# Substitutions in a nanobody modelled against a phage DNA packaging protein

Target, a phage DNA packaging protein or one domain of it: MPDYAFYRESYLGEDIPEAQFPRFLRRAEAELARMRDVYAVAPRPGLDPDNAEAMALCAIADAVYEFAQEDEARGLSGMTVGSVSESYTAPPELCATTLALRAAHYRHEAGYYLQIGRWLPHA

Starting nanobody: QVQLVESGGGLVQAGGSLRLSCAASGSISSIYSMGWYRQAPGKQRELVATIKDDGFIFYADSVKGRFTISRDNAKNTVYLQMNSLKPEDTAVYYCRHRDIINGGNIRYWGQGTQVTVSS

Co-folded model of the target and the binder:
Amino acid sequence: MPDYAFYRESYLGEDIPEAQFPRFLRRAEAELARMRDVYAVAPRPGLDPDNAEAMALCAIADAVYEFAQEDEARGLSGMTVGSVSESYTAPPELCATTLALRAAHYRHEAGYYLQIGRWLPHA
Amino acid sequence: QVQLVESGGGLVQAGGSLRLSCAASGSISSIYSMGWYRQAPGKQRELVATIKDDGFIFYADSVKGRFTISRDNAKNTVYLQMNSLKPEDTAVYYCRHRDIINGGNIRYWGQGTQVTVSS
């Protein structure tokens, strides 16, 4: 399990504040667990297996945090820019398509450190 | 060290098009992502589009179908083709390069290029 020191010093994370890191790490763990339910997951060859998962979790956590910031900014953007009729519209609900695209992004982020697929590439 | 130079911003009427370029120079790793973020005055920076070294592309919902990210590996340059521009696309657009080799997450930012969409 990566701690905040690992996030900052090994992964070189810059975005997630220390106070929020445990929350976003738990969400990253849930996303990786979902991947393991659907795909075969193994460390990439040439990486330390223990570090590979910790790196992947940090990468997923960064992505989850970035989307959370985007969602907040779009809500604030809609209200700030929304002097038009759209100012009376609630922020858009995240649709199934958006969630699926984000899940694909998390999988691709994890893929820098883990092999993720319906089969594992082997010699 | 990676240096990024954005270009292609400007003033355009709503419905118009612009093409942004981001040229990367320096020590470019074989495992990286590049992308575009934007920041309007008084707002938080938001993701627009990214492209990874392996060609995987992601778009924010607000730009999907209107913007296209592409890459020229020979020039170490990424492009953002912005079509059907709206006034809400007005922002400073920043290129970001993320170097991932050796398990790091080193990020570089360009200086930004202004895009203004008038109604």
């Amino acid at each position: 399990m990566p701690d905040y020191a690992f996030y900052r010093e090994s992964y070189l994370g810059e975005d997630i504040p220390e106070a929020q890191f445990p929350r976003f790490l738990r969400r990253a763990e849930a996303e990786l667990a979902r991947m393991r339910d659907v795909y075969a997951v193994a460390p990439r060859p040439g990486l330390d297996p223990d570090n590979a998962e910790a790196m992947a979790l940090c990468a997923i956590a960064d992505a989850v945090y970035e989307f959370a910031q985007e969602d907040e900014a779009r809500g604030l953007s809609g209200m700030t820019v929304g002097s038009v009729s759209e100012s009376y519209t609630a922020p858009p609900e995240l649709c199934a398509t958006t969630l699926a695209l984000r899940a694909a992004h998390y999988r691709h982020e994890a893929g820098y450190y883990l092999q993720i697929g319906r089969w594992l590439p082997h010699a | 060290q990676v240096q990024l130079v954005e270009s292609g911003g400007g003033l355009v009427q709503a419905g118009g098009s612009l093409r942004l370029s981001c040229a990367a120079s320096g020590s470019i790793s074989s495992i990286y992502s590049m992308g575009w973020y934007r920041q309007a005055p008084g707002k938080q920076r938001e993701l627009v589009a990214t492209i990874k070294d392996d060609g995987f592309i992601f778009y924010a919902d607000s730009v999907k179908g209107r913007f296209t990210i592409s890459r020229d590996n020979a020039k170490n340059t990424v492009y953002l083709q912005m079509n059907s521009l709206k006034p809400e696309d007005t922002a400073v657009y920043y290129c970001r390069h993320r170097d991932i080799i050796n398990g790091g997450n080193i990020r570089y930012w360009g200086q930004g290029t202004q895009v203004t969409v008038s109604s």

The site was mostly helical. It included the target's H105, H108, E109, Y112 and Y113, acidic E66 and E70, and Y11 with the adjoining loop from L12 to D15. Numbering is sequential along each chain, not by an antibody scheme.

All structures and outcomes here were computed, and none was measured. Each step was compared with the baseline, the best design up to that point.

## Step 1: I to S at position 100, I to G at position 101

This CDR3 pair gave a predicted loss. The binder's I100 had rested against target Y112, while its I101 had no stable partner. The variant could not be placed reliably, and neither substitution could be singled out.

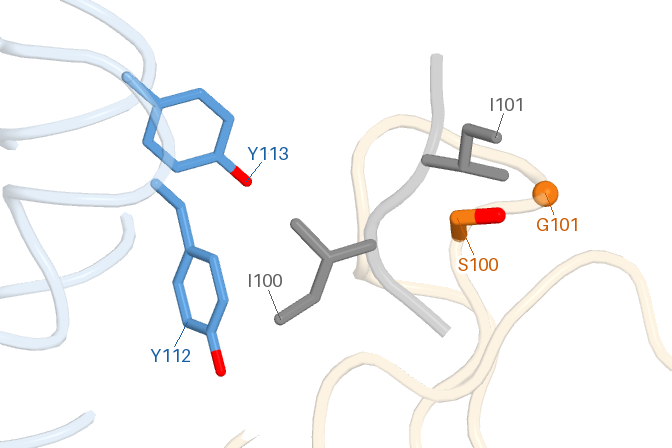
S100 and G101 overlaid on the earlier pose near Y112 and Y113, with old side chains gray, new ones orange and target residues blue. These views use one predicted model apiece and draw its polar contacts as dashes; the description keeps to bonds found in a majority of the models.

## Step 2: D to E at position 54, I to Y at position 106

Computed binding went down with these substitutions. In the baseline, CDR2 residue D54 grazed target H108 and CDR3 residue I106 lay against target L12. Both replacements were larger, but without a dependable pose, crowding remained conjecture.

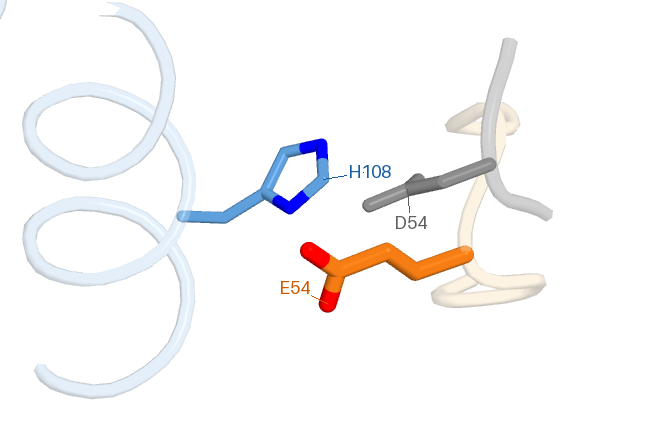
D to E at position 54, with target H108.

## Step 3: S to R at position 33

This CDR1 substitution was predicted to be deleterious. The serine had only brushed target Y112. The arginine variant's placement was uncertain, though its charge might have been unwelcome near the binder's K52, already paired with target E109.

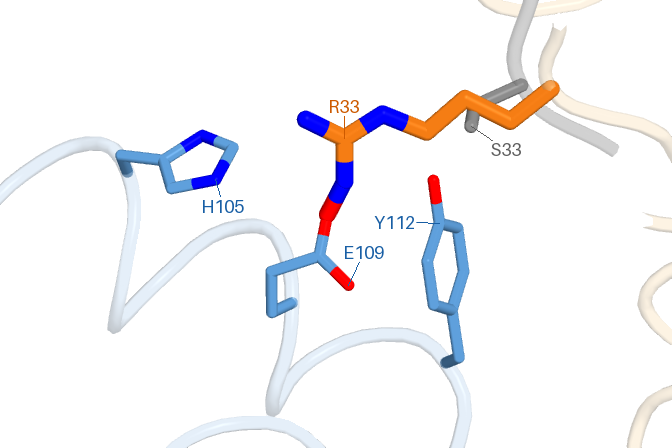
S to R at position 33, with target H105, E109 and Y112.

## Step 4: N to S at position 105

The modelled interface deteriorated with serine at this CDR3 position. The asparagine had lain against target Y11, with a hydrogen bond joining their backbones. No trustworthy pose emerged, but the shorter side chain may have supported that contact less well.

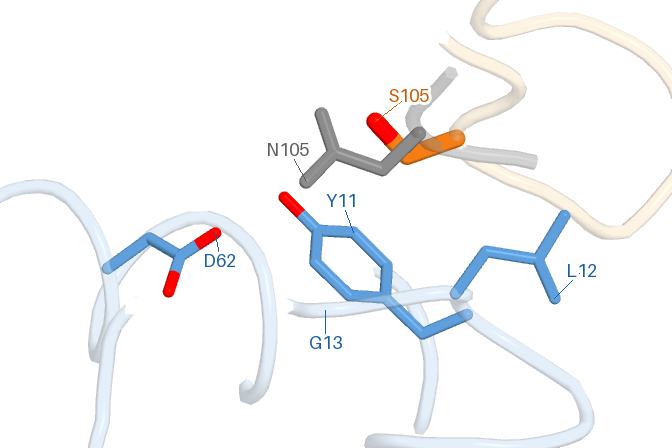
N to S at position 105, with target Y11, L12, G13 and D62.

## Step 5: I to S at position 100

Made alone, this substitution produced a predicted loss. The binding mode was unresolved. The starting design may have depended on the isoleucine's hydrophobic contact with target Y112.

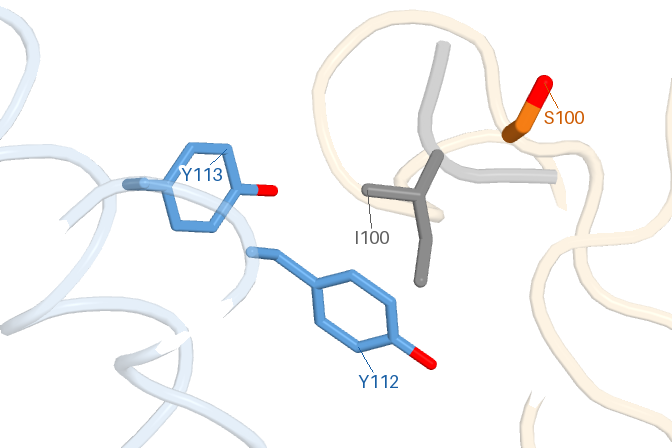
S100 overlaid on the earlier pose, with target Y112 and Y113.

## Step 6: S to R at position 33, K to F at position 52

Together these gave a predicted gain and became the baseline. The binder's K52 had touched target H108 and Y112 and formed a salt bridge with E109. F52 packed against all three and H105. The binder's R33 took over the salt bridge, lay against target Y112 and hydrogen-bonded to it through the backbone. Contacts from binder I31 to target Y112 and binder K64 to target L101 disappeared.

Since R33 alone had been unfavorable, the pair plausibly worked by relocating the charge and setting an aromatic ring among the target's rings. F52 was not tested alone.

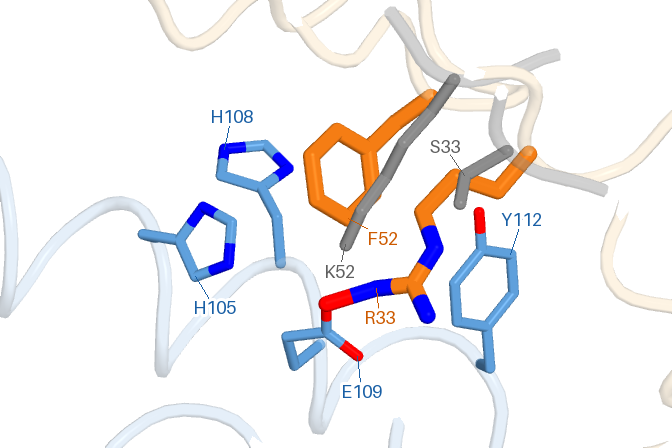
R33 and F52 substitutions, with target H105, H108, E109 and Y112.

## Step 7: I to G at position 101

Computed binding rose sharply, and the glycine was carried forward. Neither residue made a lasting target contact. Elsewhere, binder R45 gained a salt bridge with target D15 and binder G104 a backbone hydrogen bond to target Y113, while binder R33 lost its bridge to E109. Glycine may have let CDR3 adopt a better-fitting conformation.

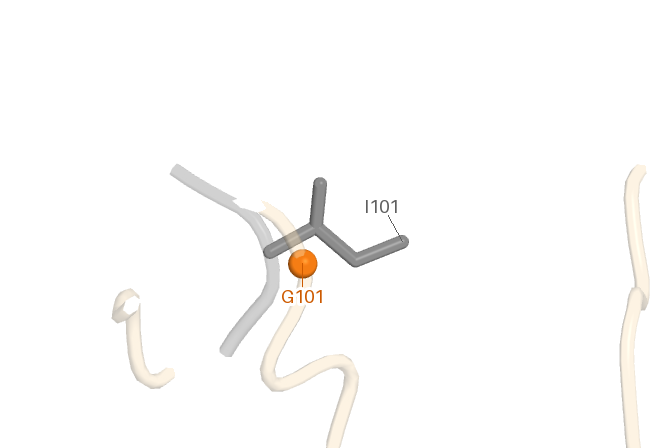
I to G at position 101, with no target residue close enough to draw.

## Step 8: F to V at position 52, F to Y at position 58

A large predicted loss followed these CDR2 substitutions. The binder's F52 had covered target H105, H108, E109 and Y112, and its F58 had met F67, L101, R102 and H105. The pose shifted, leaving V52 against target E70 and Y58 against E70 and A73. Binder D54 lost its hydrogen bond to target H108, although binder W109 gained one to E14. Removing the ring at 52 may have released the loop, but the tyrosine could also have contributed.

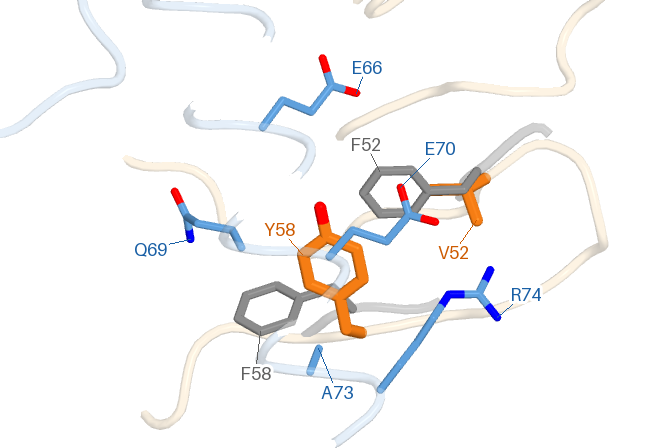
V52 and Y58 with target E66, Q69, E70, A73 and R74, the old binder overlaid on the new pose.

## Step 9: F to S at position 58, I to S at position 100

The modelled interface improved, and both serines entered the baseline. The binder's S58 gave up most of the phenylalanine's packing but stayed against target H105 and hydrogen-bonded to it. Its S100 kept the contact with target Y112 and added a hydrogen bond to Y113. In CDR1, I31 and Y32 engaged target Y112, and R33 regained its salt bridge with E109.

Small hydroxyl groups appeared to suit these polar rings, though neither serine could be credited separately. S100 had been unfavorable in the starting design, so its effect probably depended on the surrounding substitutions.

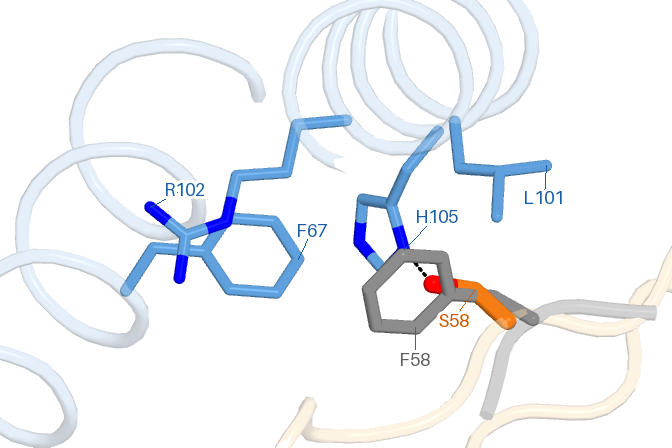
F to S at position 58, with target F67, L101, R102 and H105.

## Step 10: G to P at position 104

Proline in this part of CDR3 was predicted to be strongly deleterious. It touched target L12, but the glycine's backbone hydrogen bond to target Y113 vanished, as did the bond from binder S100 to that tyrosine. Proline has a restricted backbone and no amide hydrogen, either of which could have disrupted this arrangement.

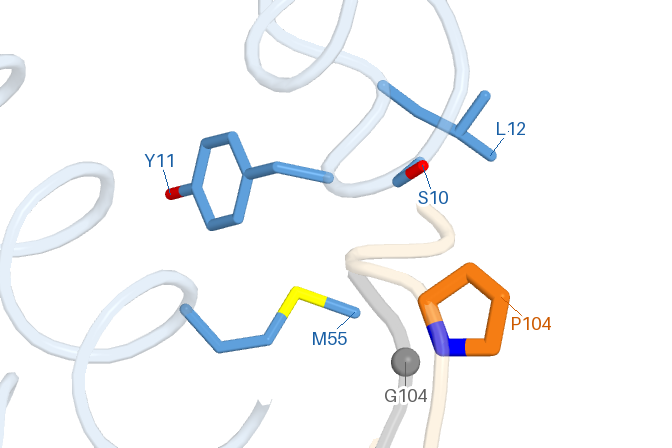
G to P at position 104, with target S10, Y11, L12 and M55.

## Step 11: T to H at position 50, R to W at position 98

Computed binding fell steeply with this pair. The binder's T50 had sat against target H105, while its R98 hydrogen-bonded to target Y11 and formed a salt bridge with E109. The variant had no reliable pose. Lost charge pairing and added bulk were both plausible causes.

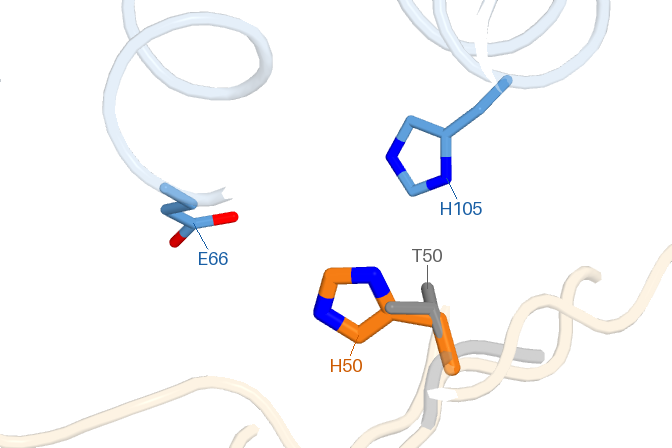
T to H at position 50, with target E66 and H105.

## Step 12: I to F at position 31, N to S at position 105

The modelled interface deteriorated markedly with these two. The binder's F31 only skimmed target Y112, where isoleucine had packed. Its S105 still lay against target Y11, bonded backbone to backbone. Binder L47 lost contact with target F67, and binder R107 switched its salt bridge from target E14 to D62. The substitutions' shares could not be separated.

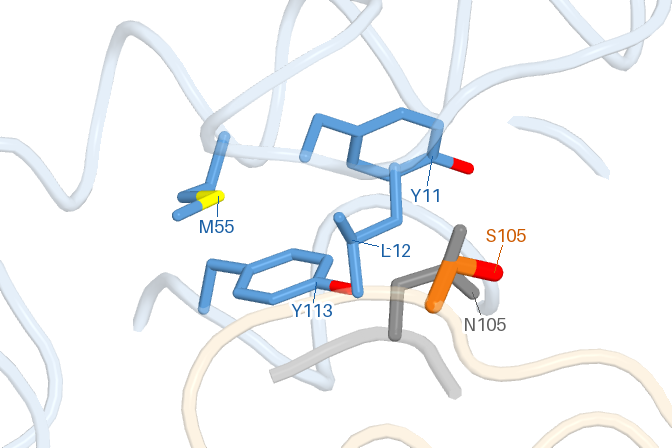
N to S at position 105, with target Y11, L12, M55 and Y113.

## Step 13: G to P at position 104, N to S at position 105

This combination brought a large predicted loss. The binder's P104 again traded a bond to target Y113 for contact with L12, while its S105 stayed on Y11. Binder G103 picked up a backbone hydrogen bond to target Y113, and binder R107 again left E14 for D62. Proline alone had sufficed for a loss of this kind.

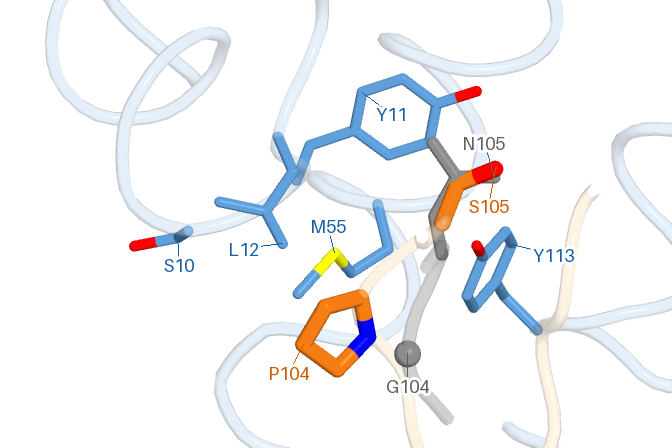
P104 and S105 substitutions, with target S10, Y11, L12, M55 and Y113.

## Step 14: N to S at position 105, I to M at position 106

These neighboring substitutions were predicted to be highly deleterious. The binder's S105 preserved the asparagine's contacts with target Y11, and its M106, like isoleucine, scarcely reached L12. These local contacts did not explain the result. Binder R107 once more moved from target E14 to D62, suggesting that serine at 105 subtly repositioned CDR3.

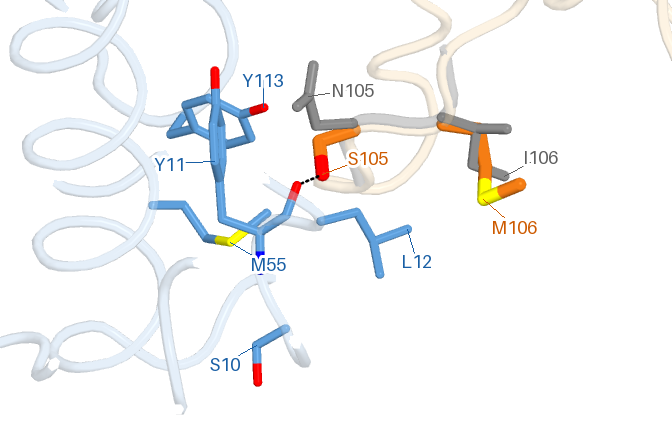
S105 and M106 substitutions, with target S10, Y11, L12, M55 and Y113.

## Step 15: D to A at position 54, N to M at position 105

Computed binding dropped substantially for this pair. The binder's D54 had hydrogen-bonded to target H108, and its N105 to the backbone of target Y11. The variant could not be positioned with confidence. Neither new side chain offered comparable hydrogen bonding, so either may have mattered.

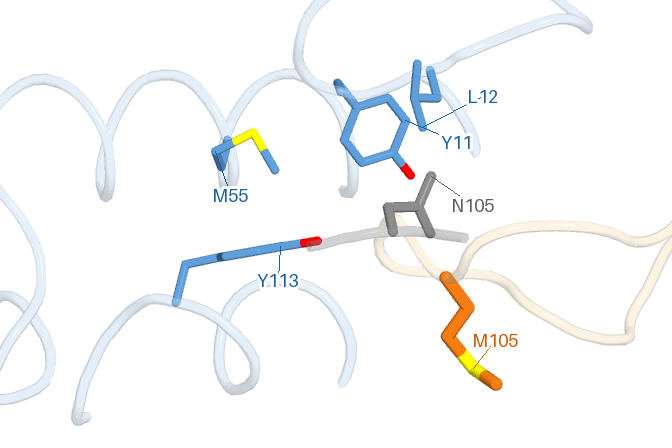
N to M at position 105, with target Y11, L12, M55 and Y113.

## The resulting design

The best design came from step 9 and carried R33, F52, S58, S100 and G101. Its interface was modelled with confidence and represented a large predicted gain over the start.

Final nanobody: QVQLVESGGGLVQAGGSLRLSCAASGSISSIYRMGWYRQAPGKQRELVATIFDDGFISYADSVKGRFTISRDNAKNTVYLQMNSLKPEDTAVYYCRHRDSGNGGNIRYWGQGTQVTVSS

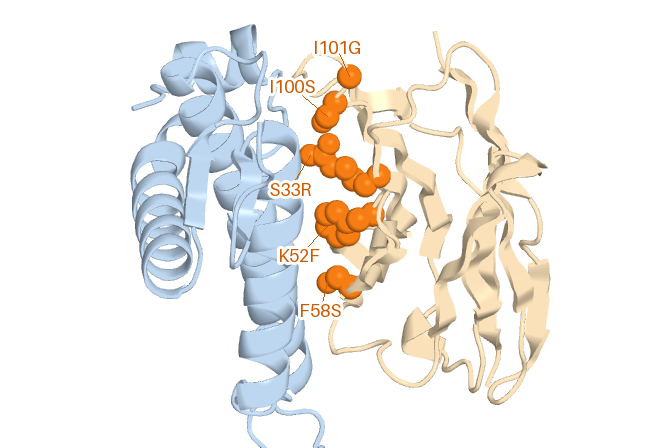
The final complex, with the target pale blue, the binder pale orange and side chains differing from the start as orange spheres.

## What the target wants from a binder

The predictions favored covering the target's H105, H108, E109 and Y112 with aromatic F52, accompanied by positively charged R33. Binder I31 and F56 added packing, while D54 and S58 hydrogen-bonded to the target's histidines. Binder R33 and R98 paired with target E109, and binder R45, R96 and R107 met the acids E14, D15 and E66, although most of these contacts were not tested individually.

In CDR3, the predictions favored glycine at 101 and 104, asparagine at 105 against target Y11, and, with the other retained substitutions, serine at 100 beside target Y113. They disfavored proline at 104, every tested variant replacing N105, and R33 or S100 introduced alone into the starting design. The pairs V52 with Y58 and H50 with W98 were also strongly disfavored.